# Fitting a nanobody to a helical face of a DUF1801 protein

The site on this DUF1801 domain-containing protein, from a Euryarchaeota archaeon, poses a problem of mixed chemistry. On a mostly helical surface, aromatic and aliphatic side chains lie among polar and charged ones, several of them glutamates. A binder has to cover the greasy parts without stripping water from polar groups that it cannot pair. Here the binder is a nanobody (VHH) of 114 residues. All structures and binding outcomes below are computed, and none has been measured.

Target sequence: MKNDKFVFLWSQIVELVKLECEGLNIIREQPGDLRIETLEGRPFVTIRIQRRHVGVYLLPLYYHQHLITKYIDELRKGKTTLYFTQNTNVDEVEIRNLIQNCRTMIGRY

Starting nanobody: QVQLQESGGGLVQAGGSLRLSCAASGSELSLRISGWYRQAPGKQREFVAISYKTSDEYAGSVKGRFTISRDNAKNTVYLQMNSLEPEDTAVYYCNVLRRARIYWGQGTQVTVSA

Predicted complex (target, then binder):
Amino acid sequence: MKNDKFVFLWSQIVELVKLECEGLNIIREQPGDLRIETLEGRPFVTIRIQRRHVGVYLLPLYYHQHLITKYIDELRKGKTTLYFTQNTNVDEVEIRNLIQNCRTMIGRY
Amino acid sequence: QVQLQESGGGLVQAGGSLRLSCAASGSELSLRISGWYRQAPGKQREFVAISYKTSDEYAGSVKGRFTISRDNAKNTVYLQMNSLEPEDTAVYYCNVLRRARIYWGQGTQVTVSA
């Protein structure tokens, strides 16, 4: 784990994301590294601890950027990676809605 | 709601041991994701240990000296602290993650004298 100060932030985000990932394949889950695929084996979401942030990578967003709200866009630090730090307001509704909407894109990315 | 209460803190000489307890109360409790943080005067709160489902992780400064454990029947998380050093002096907080919310205790003071 690159920075253990993020372990609880990572855990919080993981729990929020997993609420919307029922039935998908969790192919890796250990402190600091969550990876979920579709049933067809395509990447869906990856959540990792980095040196200065917790990163959330959502492959559906690469193809469906219209799903990005103003809140999500402020977290975005690349094409489809969301950056969370200790100062980030973790908005449960925004995060769950994003994942739910990405889930409706399965088969279309 | 989850309420957490730490106990077991106190004054101990360097090289000594303490066991902290964190009693959880509330409905539908799960201690599968629980941990300990600490805060020394004038410093930011820092990670000490986490029990994440079936795996445990520790800050480098406490690895090999501190052990997290839990007793699900008693809804209690423990921190066994051995070979204590003056640098371990802090208020120790337990926490639990349940349904994406983090619950914190009020803290217990640990003071390690030279």
């Amino acid at each position: 784990m690159k920075n253990d100060k993020f372990v609880f932030l990572w855990s919080q985000i993981v729990e929020l994301v997993k609420l919307e990932c029922e039935g998908l394949n969790i192919i890796r889950e250990q402190p600091g590294d969550l990876r979920i695929e579709t049933l067809e084996g395509r990447p869906f979401v990856t959540i990792r601890i980095q040196r200065r942030h917790v990163g959330v990578y959502l492959l559906p967003l690469y193809y469906h950027q219209h799903l990005i709200t103003k809140y999500i866009d402020e977290l975005r630090k690349g094409k489809t990676t969301l950056y969370f730090t200790q100062n980030t307001n973790v908005d449960e509704v925004e995060i769950r809605n994003l994942i739910q909407n990405c889930r409706t894109m399965i088969g279309r990315y | 709601q989850v309420q957490l209460q730490e106990s077991g803190g106190g004054l101990v000489q360097a090289g000594g041991s303490l066991r902290l307890s964190c009693a959880a109360s509330g409905s539908e409790l799960s201690l599968r994701i629980s941990g300990w943080y600490r805060q020394a005067p004038g410093k930011q709160r820092e990670f000490v240990a986490i029990s994440y489902k079936t795996s445990d992780e520790y800050a480098g400064s406490v690895k090999g000296r501190f052990t997290i454990s839990r007793d699900n029947a008693k809804n209690t998380v423990y921190l066994q602290m051995n070979s204590l050093e003056p640098e371990d002096t802090a208020v120790y907080y337990c926490n639990v993650l349940r349904r994406a919310r983090i619950y914190w205790g009020q803290g217990t003071q640990v003071t390690v004298s030279a």

Residues are numbered sequentially along each chain, not by an antibody scheme. In the starting model, the nanobody's CDR3 loop lies across the target's F8, S11, Q12, E15 and L16, while CDR2 reaches the target's V7, W10, E29 and P31. CDR1 and the framework also make contact. Each trial alters the running best, which at first is the starting design.

## CDR3 and its neighbouring loops

Trial 1 makes the change A100G in CDR3, and the predicted interaction with the target is preserved. Alanine rests against the target's L16, whereas glycine gives up that contact and forms a backbone hydrogen bond to the target's Q12. The binder's R101 gains a salt bridge to the target's E92, but the binder's R99 comes near the target's R96, another positive charge. These gains and costs may cancel, and the starting design stays.

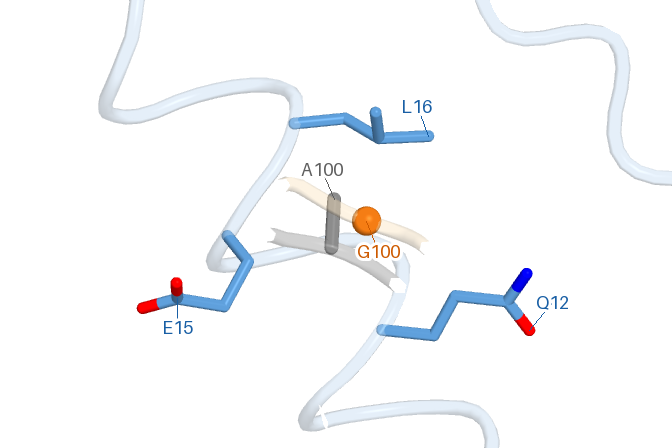
A100G beside target residues Q12, E15 and L16, with the old side chain in gray, the new residue in orange and the target's residues in blue. Throughout, dashed lines are the polar contacts of just the one model drawn; the text goes by what most predictions agree on, which may be fewer bonds.

Trial 2 combines L29S in CDR1 with Y52L in CDR2, and the variant loses to the running best on predicted affinity. The binder's L29 has no consistent contact, but its Y52 lies against the target's W10, E29 and P31 and hydrogen-bonds to E29. The variant cannot be placed reliably on the target. Losing the tyrosine's ring and hydroxyl is the likelier cause, though this trial cannot separate the two changes.

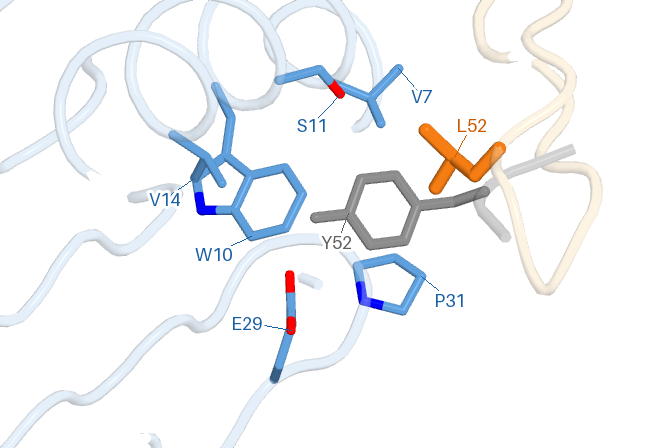
Y52L with target residues V7, W10, S11, V14, E29 and P31.

Trial 3 tries I33L in CDR1, which according to the model decreases binding. Isoleucine touches the target's E15, and with leucine the bound arrangement becomes uncertain. The two side chains are isomers, so shape is a likelier explanation than greasiness: isoleucine branches at the beta carbon, next to the backbone, and leucine one carbon farther out.

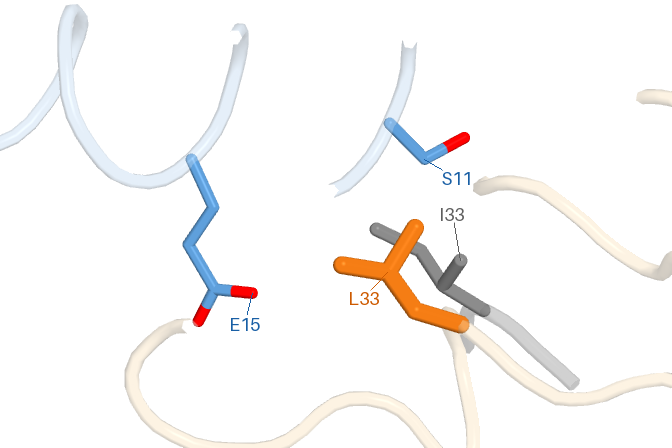
I33L with target residues S11 and E15.

Trial 4 pairs S34R in CDR1 with A100Y, and the modelled interaction holds about level. Arginine, like serine, only grazes the target's F8. Tyrosine keeps alanine's contact with the target's L16 and extends to L19 and E92. The wider footprint brings the pair no clear benefit, and neither change is kept.

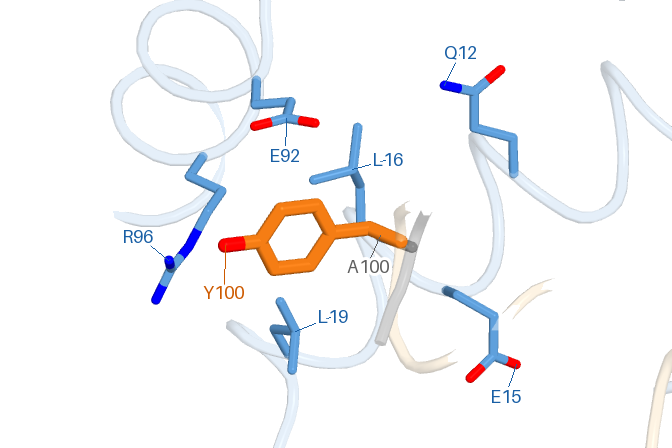
A100Y with target residues Q12, E15, L16, L19, E92 and R96.

Trial 5 introduces L97Y and A100M in CDR3, and falls behind the running best on computed affinity. The binder's L97 normally nestles among the target's F8, S11, Q12 and E15, on successive helical turns, while the binder's A100 meets the target's L16. No dependable pose emerges for the variant. Tyrosine may be too bulky for the leucine's place, although methionine could also contribute.

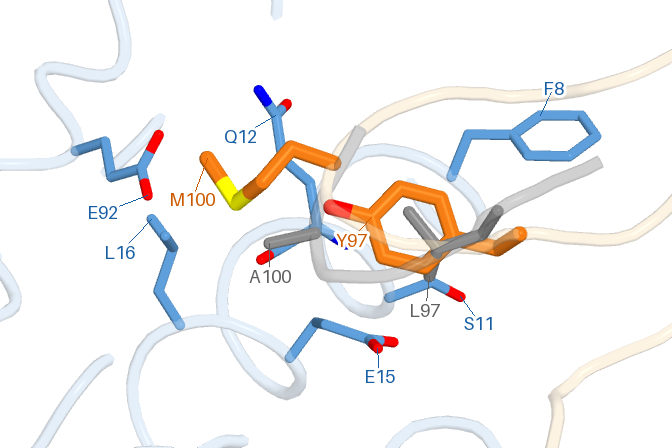
L97Y and A100M with target residues F8, S11, Q12, E15, L16 and E92.

## CDR2 and the adjoining CDR1 contact

Trial 6 makes Y52E, which is predicted to decrease binding. The ring that lay against the target's W10, E29 and P31 is gone, and the model finds no convincing placement. Glutamate offers little nonpolar surface, and it would replace a hydrogen-bond donor near the target's E29 with a repelling charge. Either effect could explain the loss.

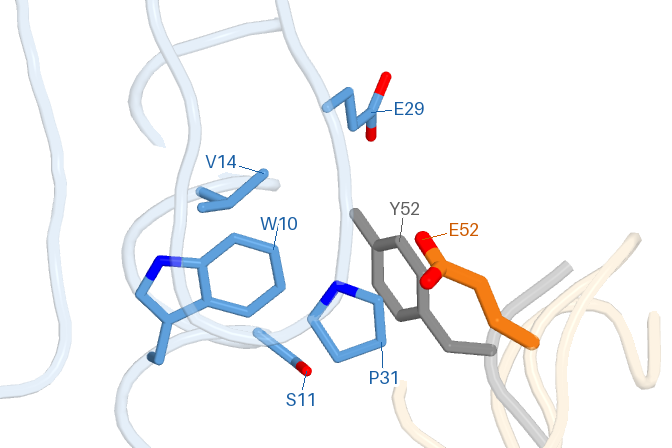
Y52E, laid onto the earlier design's pose, with target residues W10, S11, V14, E29 and P31.

Trial 7 combines I33T in CDR1 with E57M in CDR2, and the predicted interaction is strengthened. Where isoleucine touched the target's E15, threonine sits against F8 and S11. Methionine retains glutamate's contacts with the target's M1 and P31 and adds V7. Elsewhere, the binder's K53 settles against the target's E29 and the backbone of its A100 gains a hydrogen bond to the target's E15, while its F47 leaves the target's V7.

Threonine preserves the beta branch that leucine lacks, and methionine replaces a charge beside nonpolar target residues. Both are plausible advantages, but neither is tested alone. The pair is carried forward as the running best.

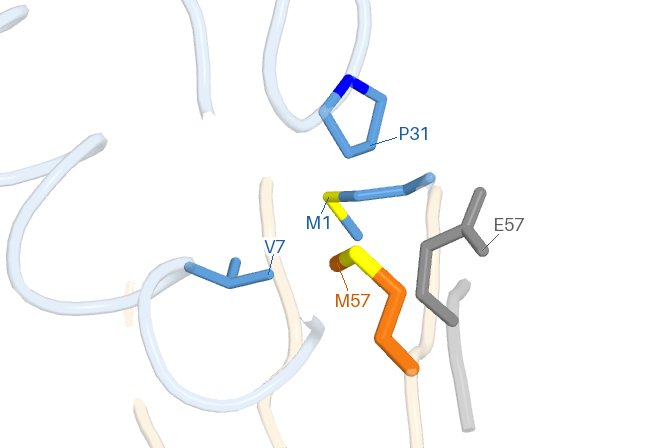
E57M with target residues M1, V7 and P31.

Trial 8 tries Y58I in CDR2, which ties with the running best on predicted affinity. Both side chains merely brush the target's D4, suggesting that the ring contributes little to the interface. Tyrosine stays.

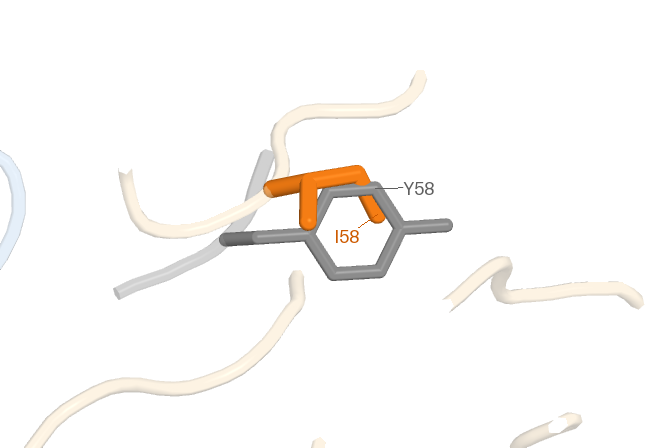
Y58I, with no target residue near enough to be drawn.

## The rim of the interface and CDR1 near the target's F8

Trial 9 makes A100H, and according to the model it decreases binding. In the running best, alanine touches the target's L16 and its backbone hydrogen-bonds to Q12 and E15. Histidine lies against the target's E15, L16, L19 and E92 and hydrogen-bonds to E92, but its backbone keeps only the bond to E15. The binder's Y52 and K53 also lose their packing against the target's E29. The added contacts apparently fail to repay the cost of accommodating the ring, and the change is dropped.

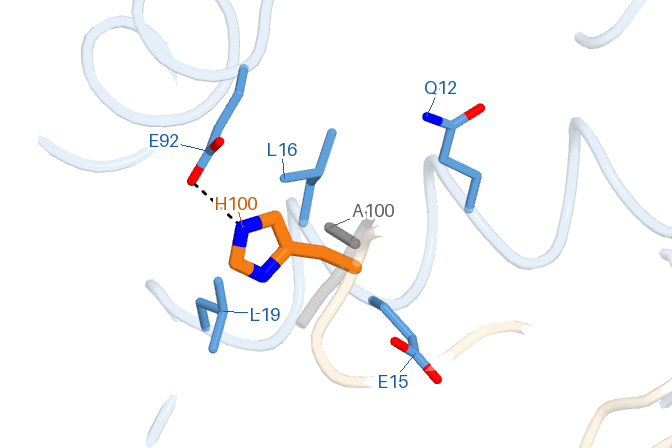
A100H with target residues Q12, E15, L16, L19 and E92.

Trial 10 introduces S55G in CDR2, and the computed interaction is weakened. Serine rests on the target's P31, which glycine hardly reaches, and the binder's K53 no longer packs against the target's E29. Even a small side chain can supply useful contact, and glycine may also loosen the loop. Serine is retained.

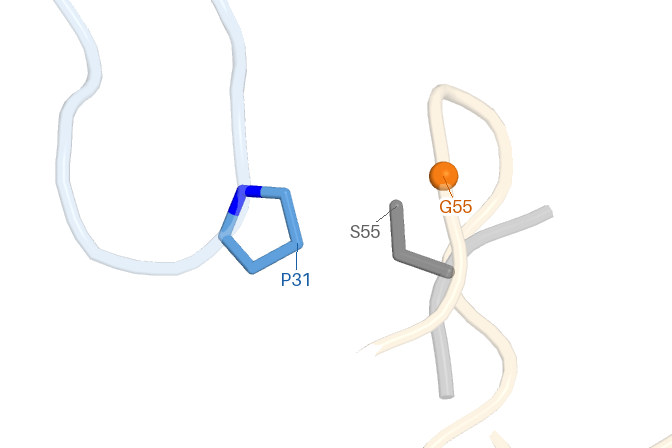
S55G with target residue P31.

Trial 11 pairs S30N and S34A in CDR1, and draws level with the running best on expected affinity. Position 30 has no lasting target contact with either side chain, and position 34 still only skims the target's F8. The binder's Y37 loses its packing on F8, as do its Y52 and K53 on the target's E29, so those contacts may be dispensable. Neither change is adopted.

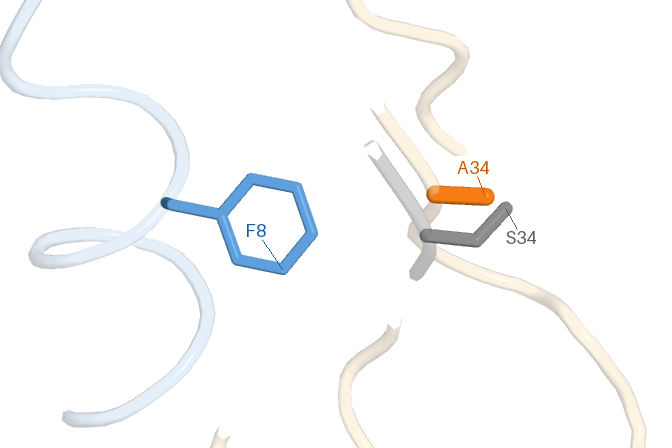
S34A with target residue F8.

Trial 12 makes A100G, now alongside T33 and M57, and the model indicates increased binding. Glycine gives up the contact with the target's L16 but keeps the backbone hydrogen bonds to Q12 and E15. The binder's Y37, Y52 and K53 lose the same packing as in trial 11.

The contacts alone do not explain the gain. Glycine can adopt backbone angles that are costly for other residues, so it may hold these bonds with less strain. A100G joins the running best, and its tie in trial 1 shows that a change's effect can depend on the surrounding sequence.

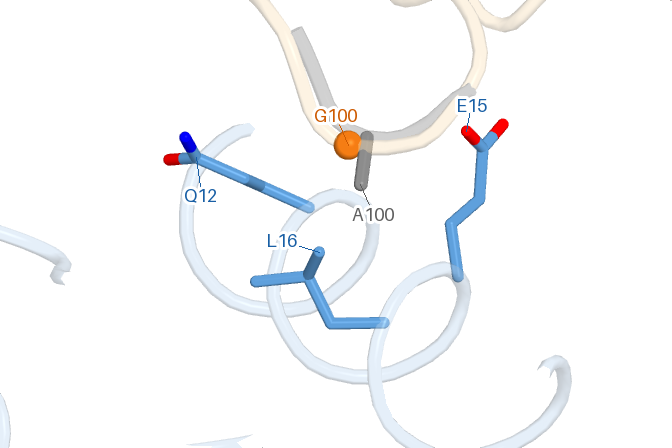
A100G with target residues Q12, E15 and L16.

Trial 13 tries S34T in CDR1, and the modelled interaction is strengthened. Threonine has only the same glancing contact with the target's F8 as serine, but the binder's neighbouring T33 gains a hydrogen bond to the target's S11. The effect is probably indirect, with the branched side chain helping to position its neighbour. Arginine and alanine, which lack a beta branch, brought no gain in their paired trials. S34T is carried forward.

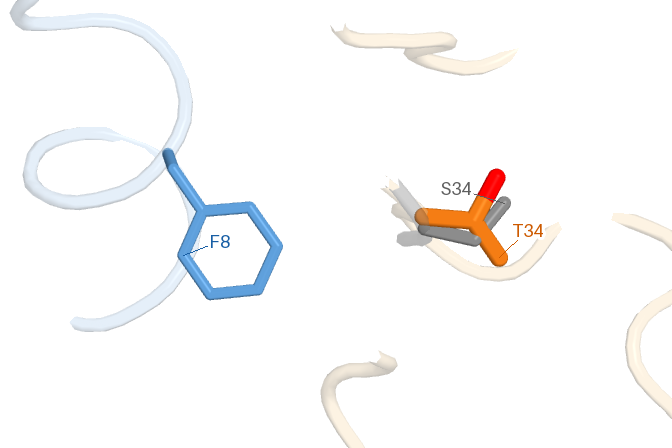
S34T with target residue F8.

## Large side chains across the three loops

Trial 14 makes Y52L alone, and the variant loses heavily to the running best on predicted affinity. Tyrosine by now lies against the target's V7, W10, S11 and P31, and with leucine no trustworthy pose is found. Since the tyrosine no longer hydrogen-bonds to the target's E29, its broad, flat ring is probably what leucine fails to replace. Y52 stays.

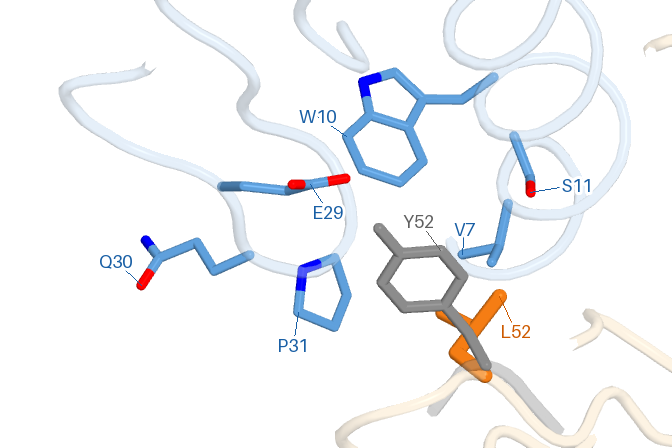
Y52L, laid onto the earlier design's pose, with target residues V7, W10, S11, E29, Q30 and P31.

Trial 15 introduces L29D in CDR1, which is computed to decrease binding. Neither residue makes a persistent target contact, so the interface offers no direct explanation. Leucine may support the loop's own fold, an idea also consistent with the loss in trial 2, which included L29S. The change is discarded.

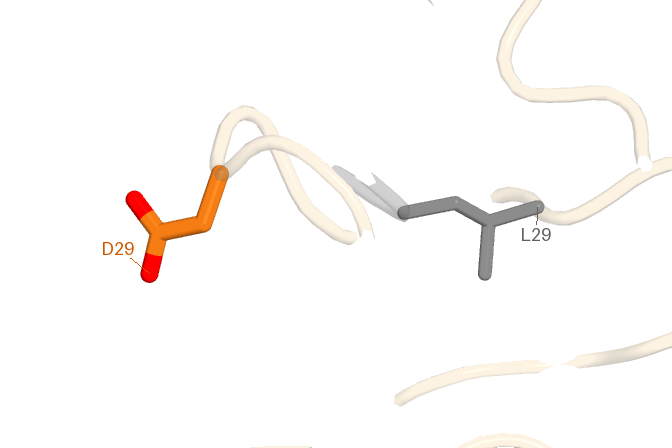
L29D, with the old binder laid onto the new pose and no target residue near enough to be drawn.

Trial 16 combines L97R and R98W in CDR3, and the predicted interaction is greatly weakened. Before the change, the binder's L97 fits among the target's F8, S11, Q12 and E15, while its R98 scarcely meets E15. Afterwards, the model cannot settle on a bound arrangement. A long, charged side chain in the leucine's place is the likelier problem, but tryptophan cannot be cleared. Neither is kept.

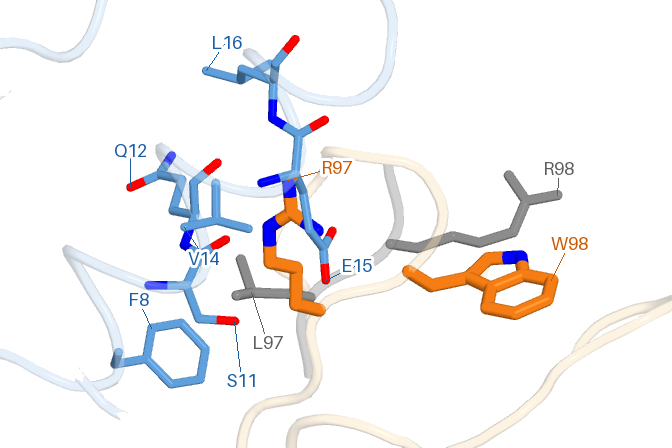
L97R and R98W, laid onto the earlier design's pose, with target residues F8, S11, Q12, V14, E15 and L16.

## The whole interface

The best design overall comes from trial 13 and carries I33T, S34T, E57M and A100G. It is predicted to bind far better than the start, with moderate confidence in the modelled interface.

Final nanobody: QVQLQESGGGLVQAGGSLRLSCAASGSELSLRTTGWYRQAPGKQREFVAISYKTSDMYAGSVKGRFTISRDNAKNTVYLQMNSLEPEDTAVYYCNVLRRGRIYWGQGTQVTVSA

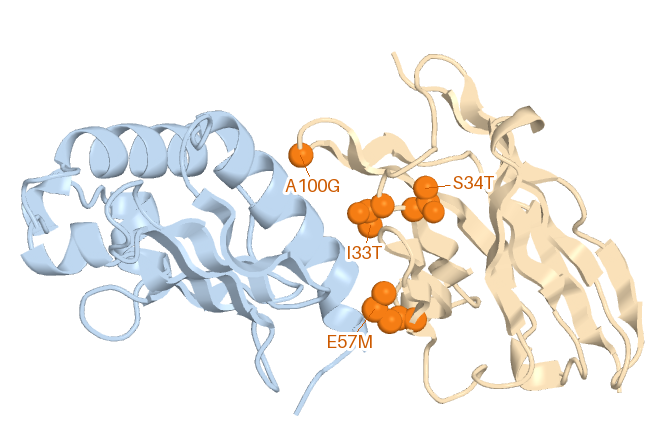
The final complex, with the target in pale blue, the binder in pale orange and the side chains that differ from the start as orange spheres.

The predictions favor a binder that surrounds the target's F8, here with T33, I50, N95, L97 and I102, and lays the ring of Y52 across the target's V7, W10, S11 and P31. They favor threonines at binder positions 33 and 34, with T33 hydrogen-bonding to the target's S11. Methionine at 57 covers the target's V7, though its benefit is not separated from that of T33. In this setting glycine does best at 100, bonding through its backbone to the target's Q12 and E15. The binder's K53 and R101 supply positive partners for the target's E29 and E92, respectively.

The predictions argue against leucine or glutamate at binder position 52, leucine at 33, glycine at 55, histidine at 100 and aspartate at 29. Bulky or charged replacements for L97 also look unfavorable, although both were tried with a second change. On this surface, the models reward close fit and well-placed hydrogen bonds more than a larger side chain that simply touches more of the target.